The target is a RidA family protein: MAKKVIMVPTALPGVPYSPAIKAGDYIFVSGQVGHVDSQGNKLEGVEAQTKQVLDNMKRVLEAAGASMDDVVKATVFLVKAEDFSKMNEVYKTYFTRDLPARSTVIVAALARPEIVVEIEGIAYRS

The starting antibody Fv, numbered sequentially along each chain: VH: EVQLVQSGAEVKKPGESLKISCKGSGYDFTDDYIGWVRQMPGKGLEWMGDIYPEEDFIYYSEKFKVQVTISADKSISTAYLQWSSLKASDTAMYYCARVNSRKTSAYDYWGQGTLVTVSS VL: DIVMTQTPLSLSVTPGQPASISCRSSQSLYVEYDEIKAHWYLQKPGQSPQLLIYENSNRFEGVPDRFSGSGSGTDFTLKISRVEAEDVGVYYCMQRYRITVTFGQGTKVEIK

The two are predicted to dock like this:
Amino acid sequence: MAKKVIMVPTALPGVPYSPAIKAGDYIFVSGQVGHVDSQGNKLEGVEAQTKQVLDNMKRVLEAAGASMDDVVKATVFLVKAEDFSKMNEVYKTYFTRDLPARSTVIVAALARPEIVVEIEGIAYRS
Amino acid sequence: EVQLVQSGAEVKKPGESLKISCKGSGYDFTDDYIGWVRQMPGKGLEWMGDIYPEEDFIYYSEKFKVQVTISADKSISTAYLQWSSLKASDTAMYYCARVNSRKTSAYDYWGQGTLVTVSS
Amino acid sequence: DIVMTQTPLSLSVTPGQPASISCRSSQSLYVEYDEIKAHWYLQKPGQSPQLLIYENSNRFEGVPDRFSGSGSGTDFTLKISRVEAEDVGVYYCMQRYRITVTFGQGTKVEIK
Repeated sequence: MAKKVIMVPTALPGVPYSPAIKAGDYIFVSGQVGHVDSQGNKLEGVEAQTKQVLDNMKRVLEAAGASMDDVVKATVFLVKAEDFSKMNEVYKTYFTRDLPARSTVIVAALARPEIVVEIEGIAYRS
Repeated sequence: EVQLVQSGAEVKKPGESLKISCKGSGYDFTDDYIGWVRQMPGKGLEWMGDIYPEEDFIYYSEKFKVQVTISADKSISTAYLQWSSLKASDTAMYYCARVNSRKTSAYDYWGQGTLVTVSS
Repeated sequence: DIVMTQTPLSLSVTPGQPASISCRSSQSLYVEYDEIKAHWYLQKPGQSPQLLIYENSNRFEGVPDRFSGSGSGTDFTLKISRVEAEDVGVYYCMQRYRITVTFGQGTKVEIK
């Protein structure tokens, strides 16, 4: 089964990665960041950024014909351990049934210093 | 080779409708964006909007979003720019241009332009 | 919105001499991890615009090596090492922020 690139309206053309790849029944969602909103306004703090991250993931999954309920694995990258519970409170509002498997890790840094959270995901839809 | 071929020049009166076209060839039309750019006589380039034909995602400049309609028919590899009611101030050259989204955010190939003249 | 400001707006060059055009964006922005880059176009008299330089410094296919681009952040430069008669026209810089495209106001280059 050939892989298919999933495009979204907010993607910047020309970057060396896809918003997501659909390969058979699996959808691989690139790590999403949330330090700016859809209007380009700066978002600070893990709560606001987690919301934007998960809104971005939802948009990518919808472009692939899927939903957040189809997510089977999520990986959460945080910069600060103290942000774990704040991230979790936002995360809970996006996953309400058959919760995905999850890894949560604290990393030394993300690709830009203003980014405090990044989340990637794998969805399954037969 | 990549080519964008636009429909011919138009002479119209205020209040008339118009739909101009941009046909792409030499690449997979559904993989890439098509943008529309206006150039008023003696003036610079103004972005009007882009379309991503595969998903029918359409993005307008704030200036143009209520003035024109952008669309595409991917079965014939053609993008369109449309006015429901032309004004004299719509007299301009209109270009279409492609973005190779796997390589750059720039317009790499441009159509030859469609001159639209609106006079009473 | 990003505003792109070109200087100079007009340039008269002796054939064989260098030329330099500056473009300044109103702010330095990123989409996700990626810094917004500048692109350069030439519109020769009576012709469509053509891409010269993309992503700050990459020459598009078929563009002579006398054209070069540089810059980062808010300041971008197009250079022509030796201006030729065929280089006459209006030069535009451009940026894309997410979906929004902004062109500079243009720099007319003439041979004197």

All structures and binding effects here are model predictions rather than measurements, so experiments could show something different.

## Round 1: light-chain 31

The substitution is tyrosine in place of light-chain Val31, which rests against target Leu12. The thing to know about it is that it strengthens the predicted interaction, and the variant becomes the incumbent, the design on which later substitutions are made.

Tyrosine keeps that contact, reaches target Ala11 and Val15, and hydrogen-bonds to the Leu12 backbone. Its larger, polar-tipped ring probably covers this loop better than valine can.

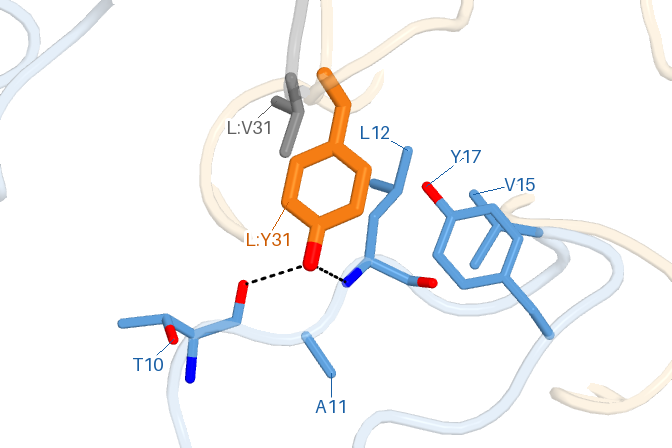
Tyrosine (orange) in place of light-chain Val31 (gray), with target residues including Ala11, Leu12 and Val15 in blue. Throughout, dashed lines are the polar contacts of just the one model drawn; the discussion ignores those that don't recur across predictions.

## Round 2: light-chain 32 and 99

This round puts tyrosine in place of light-chain Glu32 and tryptophan in place of light-chain Ile99. The glutamate hydrogen-bonds to target Tyr17 and His35 and touches Val33; the isoleucine grazes target Pro9 and Ala11. The computed verdict on the pair: probably a far worse binder. The incumbent stays.

Tyrosine still touches target Tyr17 but hydrogen-bonds to Gln32 instead, while tryptophan meets target Thr10 and Ala11. Heavy-chain Tyr59 and light-chain Tyr31 lose hydrogen bonds to the target backbone. Added bulk may disturb the fit, though neither substitution can be blamed alone.

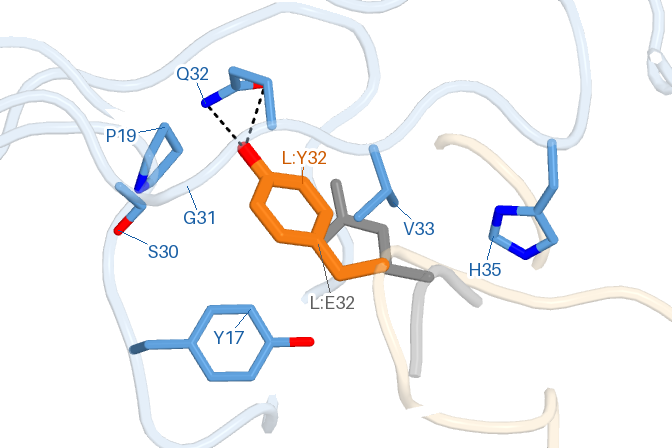
Tyrosine in place of light-chain Glu32, with target Tyr17, Gln32, Val33 and His35.

## Round 3: heavy-chain 33 and light-chain 96

Asparagine goes in place of heavy-chain Tyr33, and histidine in place of light-chain Arg96. Both old residues lie against target Pro13, and the arginine also meets Leu12. Should these substitutions be made, recognition of the target is predicted to deteriorate sharply. Neither is kept.

The model cannot place this variant reliably, so its contacts are unknown. Shortening both side chains may dismantle the seat for target Pro13.

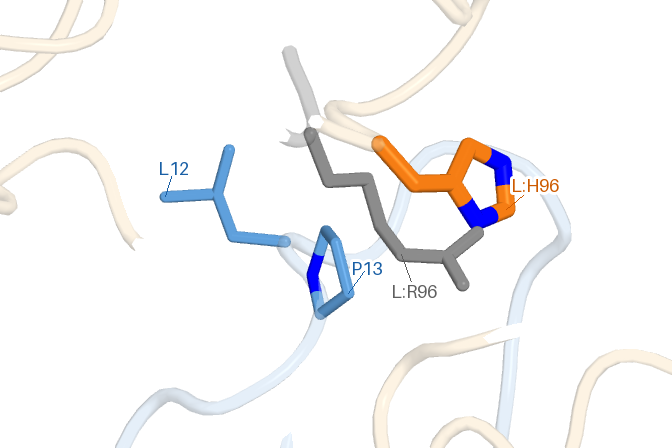
Histidine in place of light-chain Arg96, with target Leu12 and Pro13.

## Round 4: heavy-chain 104 and light-chain 32

The variant has serine in place of heavy-chain Thr104, which skims target Pro13 and Gly14, and glutamine in place of light-chain Glu32, which contacts target Tyr17, Val33 and His35. The point about this pair is that it leaves the predicted interaction much as it is, and the incumbent stands.

Serine remains peripheral. Glutamine stays against target Tyr17 and Val33 and moves its hydrogen bonds to the Gly31 and Val33 backbone, suggesting that length and polarity matter more here than charge.

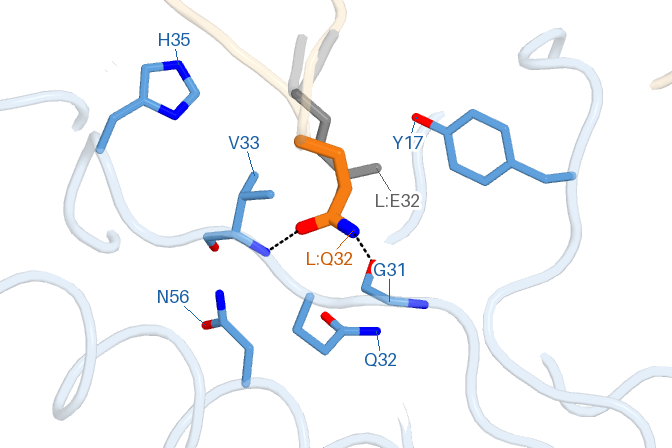
Glutamine in place of light-chain Glu32, with target Tyr17, Gly31, Val33 and His35.

## Round 5: light-chain 99

Glutamine goes in place of light-chain Ile99, which only brushes target Pro9 and Ala11. The prediction for this substitution: probably a better binder. It joins the incumbent.

Glutamine hydrogen-bonds to the backbone of target Ala11, and heavy-chain Ser105 comes against target Pro13. An amide probably suits exposed loop backbone better than a hydrocarbon that scarcely reaches it.

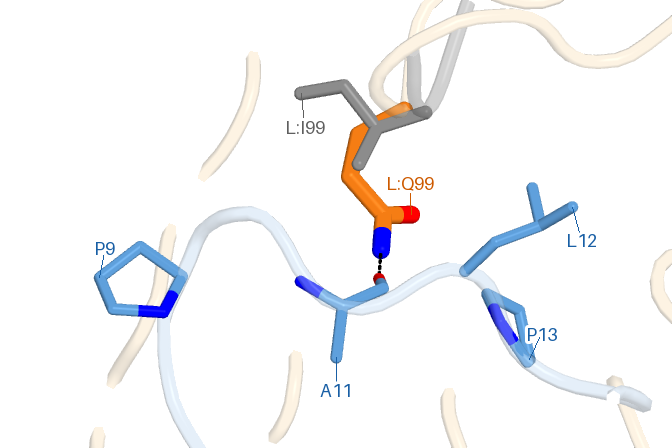
Glutamine in place of light-chain Ile99, with target Pro9, Ala11, Leu12 and Pro13.

## Round 6: light-chain 98

This round puts glutamine in place of light-chain Arg98, which hydrogen-bonds to the backbone of target Ser38. Should it be made, predicted recognition continues essentially unaltered. The incumbent keeps arginine.

Glutamine makes the same bond, so the positive charge appears dispensable. Next door, light-chain Gln99 shifts its hydrogen bond from the backbone of target Ala11 to that of Thr10.

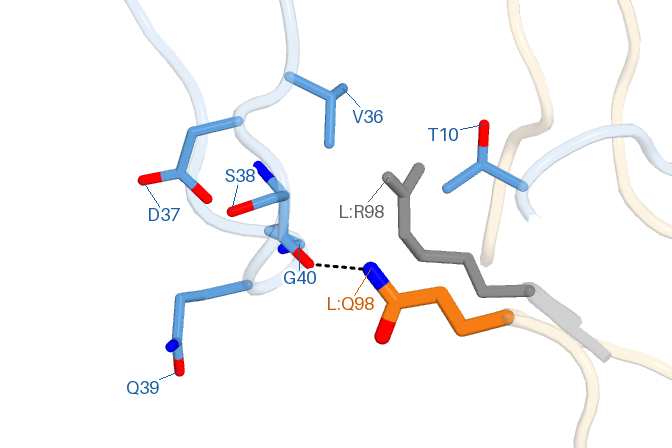
Glutamine in place of light-chain Arg98, with target Thr10, Asp37 and Ser38.

## Round 7: light-chain 33

Lysine goes in place of light-chain Tyr33, which nestles among target Tyr17, Val33, Ala111, Ile115 and Glu118 and hydrogen-bonds to the last. The thing to know is that the modelled interaction is about as strong as before. Tyrosine stays.

Lysine forms a salt bridge with target Glu118, bonds to the Gly31 backbone and still touches Val33 and Ala111. These polar gains may offset the missing ring and the contacts that light-chain Tyr31 loses.

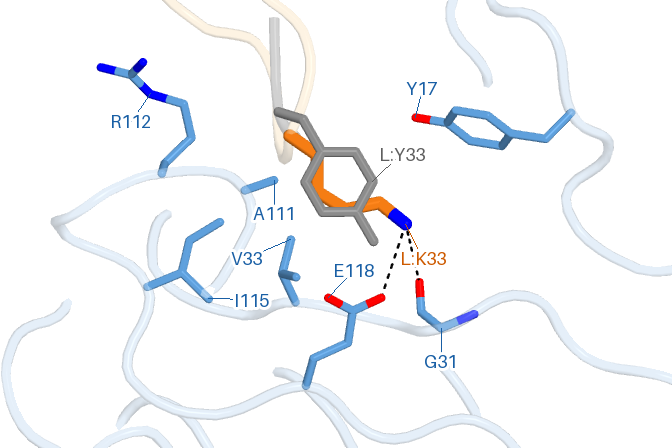
Lysine in place of light-chain Tyr33, with target Gly31, Val33, Ala111 and Glu118.

## Round 8: heavy-chain 101 and light-chain 36

The substitutions are arginine in place of heavy-chain Ser101 and proline in place of light-chain Ile36. The serine touches target Pro13 and shares a backbone-to-backbone hydrogen bond with Gly14; the isoleucine hardly reaches target Leu12. The model's reading of the pair: probably a better binder. Both enter the incumbent.

Arginine keeps the serine's contacts and extends to target Met7. Proline has no lasting contact, but its loop gains some: light-chain Leu29 and Tyr31 meet target Val36, and light-chain Tyr30 makes a backbone hydrogen bond to target His35. Arginine's reach, a loop reshaped by proline, or both could be responsible.

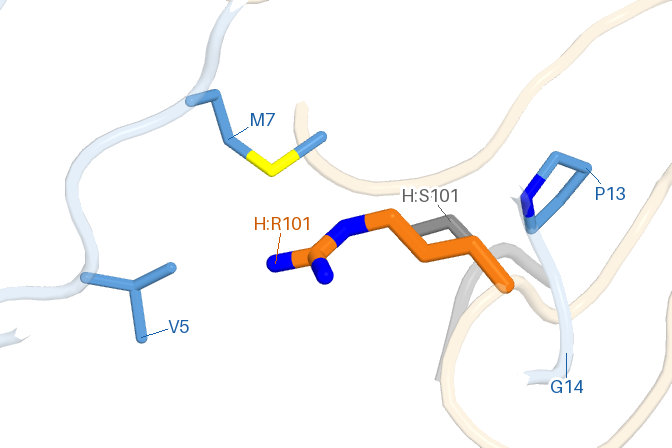
Arginine in place of heavy-chain Ser101, with target Met7, Pro13 and Gly14.

## Round 9: heavy-chain 52

Phenylalanine goes in place of heavy-chain Tyr52, which leans on target Met7. Should this substitution be made, recognition is expected to stay about the same. It is not carried forward.

The contact with target Met7 persists, so the ring probably does the work without needing the hydroxyl.

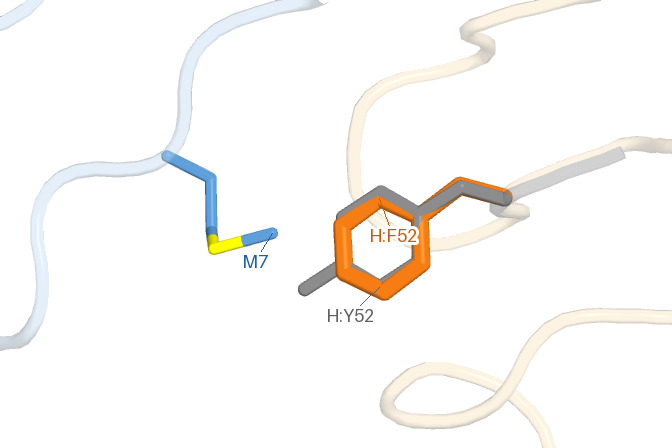
Phenylalanine in place of heavy-chain Tyr52, with target Met7.

## Round 10: heavy-chain 57 and light-chain 32

This round puts aspartate in place of heavy-chain Phe57 and serine in place of light-chain Glu32. The phenylalanine covers target Met7, Val8 and Pro9; the glutamate touches target Leu12 and hydrogen-bonds to Tyr17 and His35. What matters about the pair is that it greatly weakens the predicted interaction. The incumbent holds.

No dependable bound arrangement emerges. A charge facing a hydrophobic stretch is plausibly costly, and serine may be too short to replace glutamate, but the effects cannot be separated.

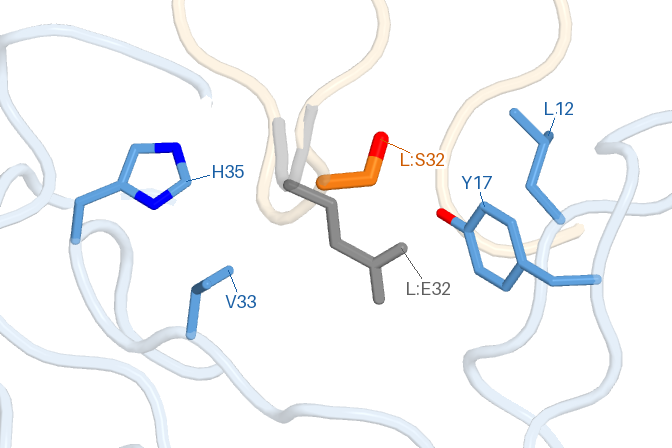
Serine in place of light-chain Glu32, with target Leu12, Tyr17 and His35.

## Round 11: heavy-chain 57

Valine goes in place of heavy-chain Phe57, the ring lying across target Met7, Val8 and Pro9. The computed verdict on valine: probably a much worse binder. Phenylalanine stays.

Valine finds no consistent contact, and heavy-chain Tyr59 loses its hydrogen bond to target Pro9. Hydrophobicity alone seems insufficient, as this stretch probably needs the reach and breadth of a ring.

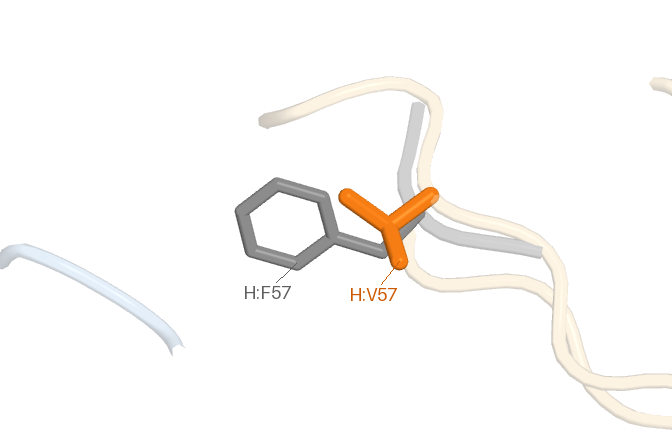
Valine in place of heavy-chain Phe57, with the old binder laid onto the new pose and no target residue near enough to draw.

## Round 12: heavy-chain 101

The substitution is leucine in place of heavy-chain Arg101, which contacts target Met7 and Pro13 and pairs with the Gly14 backbone. Should it be made, predicted recognition deteriorates severely, so the incumbent retains arginine.

Leucine preserves all those contacts, although light-chain Leu29 leaves target Val36. The contacts do not explain so large a drop.

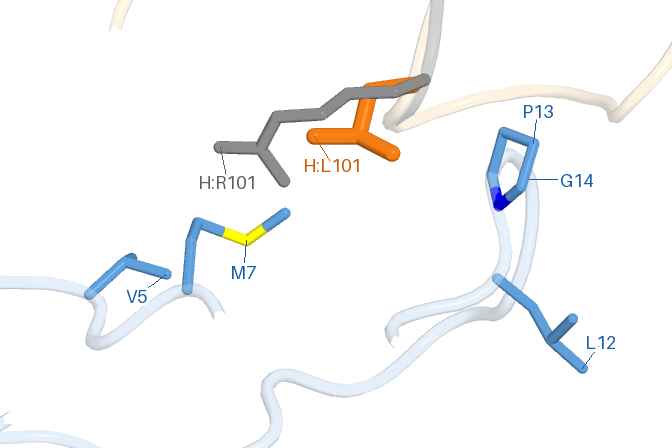
Leucine in place of heavy-chain Arg101, with target Met7, Pro13 and Gly14.

## Round 13: heavy-chain 59 and light-chain 30

Histidine goes in place of heavy-chain Tyr59, which touches target Pro9 and bonds to its backbone. Glutamate goes in place of light-chain Tyr30, which lies against target Arg112 and makes a backbone hydrogen bond to His35. The thing to know about the pair is that it weakens the modelled interaction. Neither is kept.

Histidine maintains the hold on target Pro9. Glutamate forms a salt bridge with target Arg112, but the His35 bond disappears, as does the contact between light-chain Leu29 and target Val36. An exposed charge pair may not repay those losses, though histidine could also contribute.

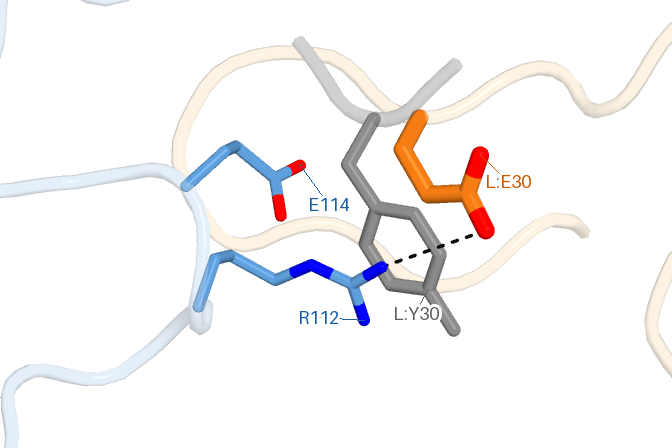
Glutamate in place of light-chain Tyr30, with target Arg112 and Glu114.

## Round 14: heavy-chain 101 and light-chain 30

The variant has serine in place of heavy-chain Arg101, which engages target Met7, Pro13 and Gly14, and tryptophan in place of light-chain Tyr30, which engages target His35 and Arg112. The prediction for the pair: probably a worse binder. The incumbent is unchanged.

Serine gives up target Met7. Tryptophan keeps the tyrosine's contacts, but light-chain Glu32 loses its bond to target His35. The result fits a role for arginine's reach without isolating it.

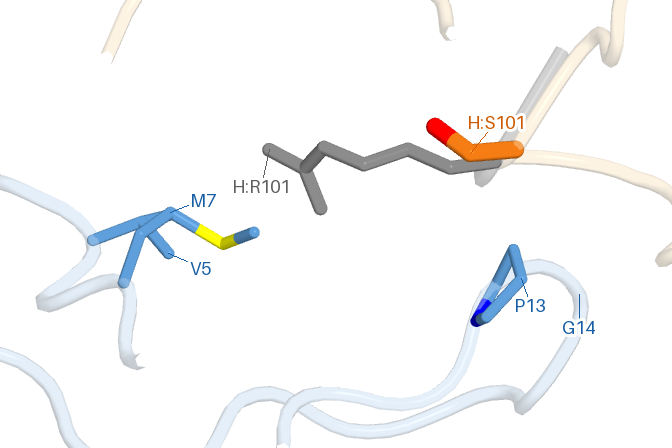
Serine in place of heavy-chain Arg101, with target Met7, Pro13 and Gly14.

## Round 15: light-chain 30 and 98

This round puts aspartate in place of light-chain Tyr30, the partner of target His35 and Arg112, and serine in place of light-chain Arg98, which bonds to the target Ser38 backbone. Should both be made, recognition is expected to deteriorate. Both are dropped.

Aspartate forms a salt bridge with target Arg112 but loses His35 and sits near the like-charged Glu114. Serine makes no stable contact. Charge repulsion and the missing hydrogen bonds are each plausible causes.

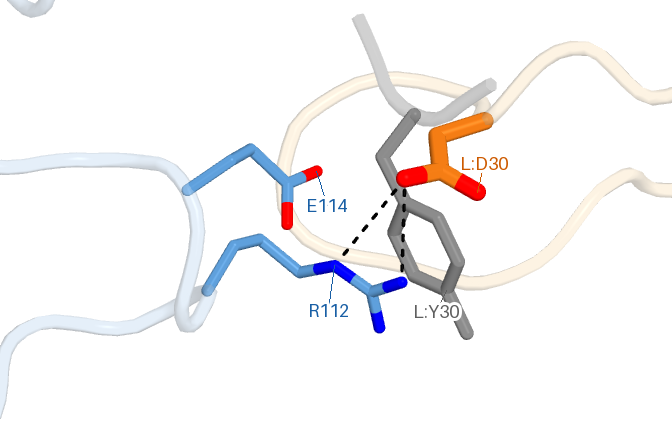
Aspartate in place of light-chain Tyr30, with target Arg112 and Glu114.

## Round 16: heavy-chain 103

Histidine goes in place of heavy-chain Lys103, which has only glancing contact with target Gly14. The point about this substitution is that it leaves the predicted interaction essentially alone. Lysine stays.

Histidine is similarly marginal, so the position probably contributes little to the interface.

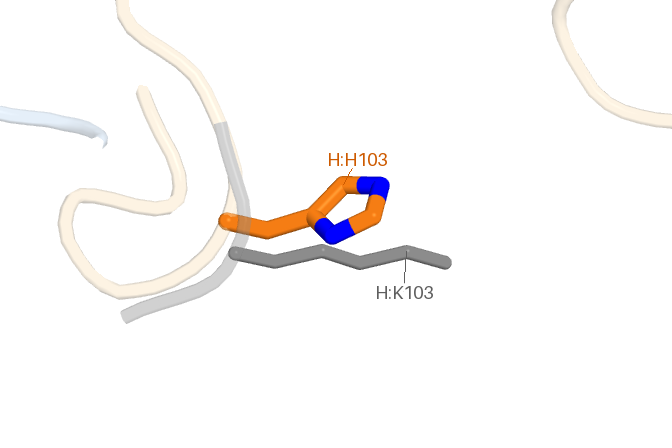
Histidine in place of heavy-chain Lys103, with no target residue near enough to draw.

## Round 17: heavy-chain 59

Valine goes in place of heavy-chain Tyr59, which rests on target Pro9 and hydrogen-bonds to its backbone. The model's reading of this substitution: probably a far worse binder. The incumbent stands.

Valine loses hold of the target, and heavy-chain Arg101 and Ser105 come away from target Pro13, despite a new salt bridge between heavy-chain Glu55 and target Lys4. A short, nonpolar side chain probably cannot anchor this loop.

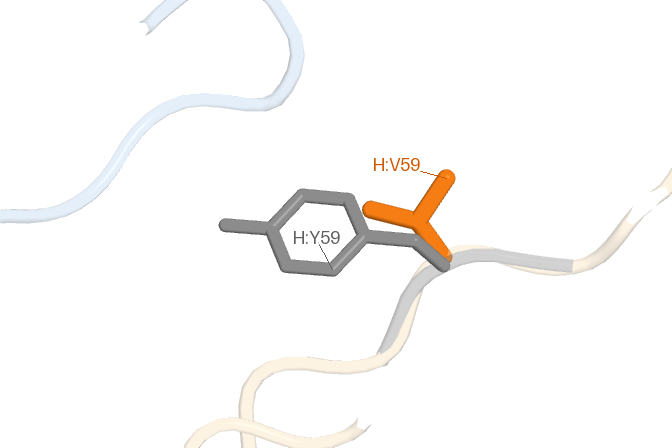
Valine in place of heavy-chain Tyr59, with the old binder laid onto the new pose and no target residue near enough to draw.

## The resulting design

The best design overall is the incumbent from round 8: VH: EVQLVQSGAEVKKPGESLKISCKGSGYDFTDDYIGWVRQMPGKGLEWMGDIYPEEDFIYYSEKFKVQVTISADKSISTAYLQWSSLKASDTAMYYCARVNRRKTSAYDYWGQGTLVTVSS VL: DIVMTQTPLSLSVTPGQPASISCRSSQSLYYEYDEPKAHWYLQKPGQSPQLLIYENSNRFEGVPDRFSGSGSGTDFTLKISRVEAEDVGVYYCMQRYRQTVTFGQGTKVEIK

It carries tyrosine in place of light-chain Val31, proline in place of light-chain Ile36, glutamine in place of light-chain Ile99 and arginine in place of heavy-chain Ser101. It is predicted to bind far better than the start, with a confidently modelled interface.

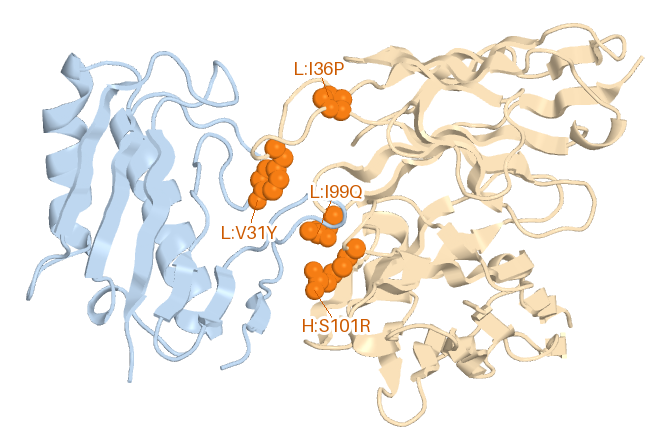
The whole final complex, with the target pale blue, the binder pale orange and side chains that differ from the start as orange spheres.

## What the predictions favor

Much of the interface rests on the target loop from Met7 to Gly14. The predictions favor rings along it, at heavy-chain 57 and 59 and light-chain 31, and side chains that can bond to its backbone at heavy-chain 59 and light-chain 99. Arginine is preferred at heavy-chain 101, adopted together with proline at light-chain 36. Heavy-chain Tyr33 and light-chain Arg96 appear worth keeping around target Pro13, though they are tested only together.

Toward target Tyr17 and His35, light-chain 32 seems to suit a medium-length polar residue, glutamate or glutamine. Light-chain 33 accepts tyrosine or lysine opposite target Glu118, light-chain 98 accepts arginine or glutamine, and heavy-chain 52 takes tyrosine or phenylalanine.

The predictions most clearly disfavor valine at heavy-chain 57 or 59 and leucine at heavy-chain 101. Paired substitutions also caution against adding bulky rings at both light-chain 32 and 99, and against trading light-chain Tyr30 for an acid, even one that forms a salt bridge with target Arg112.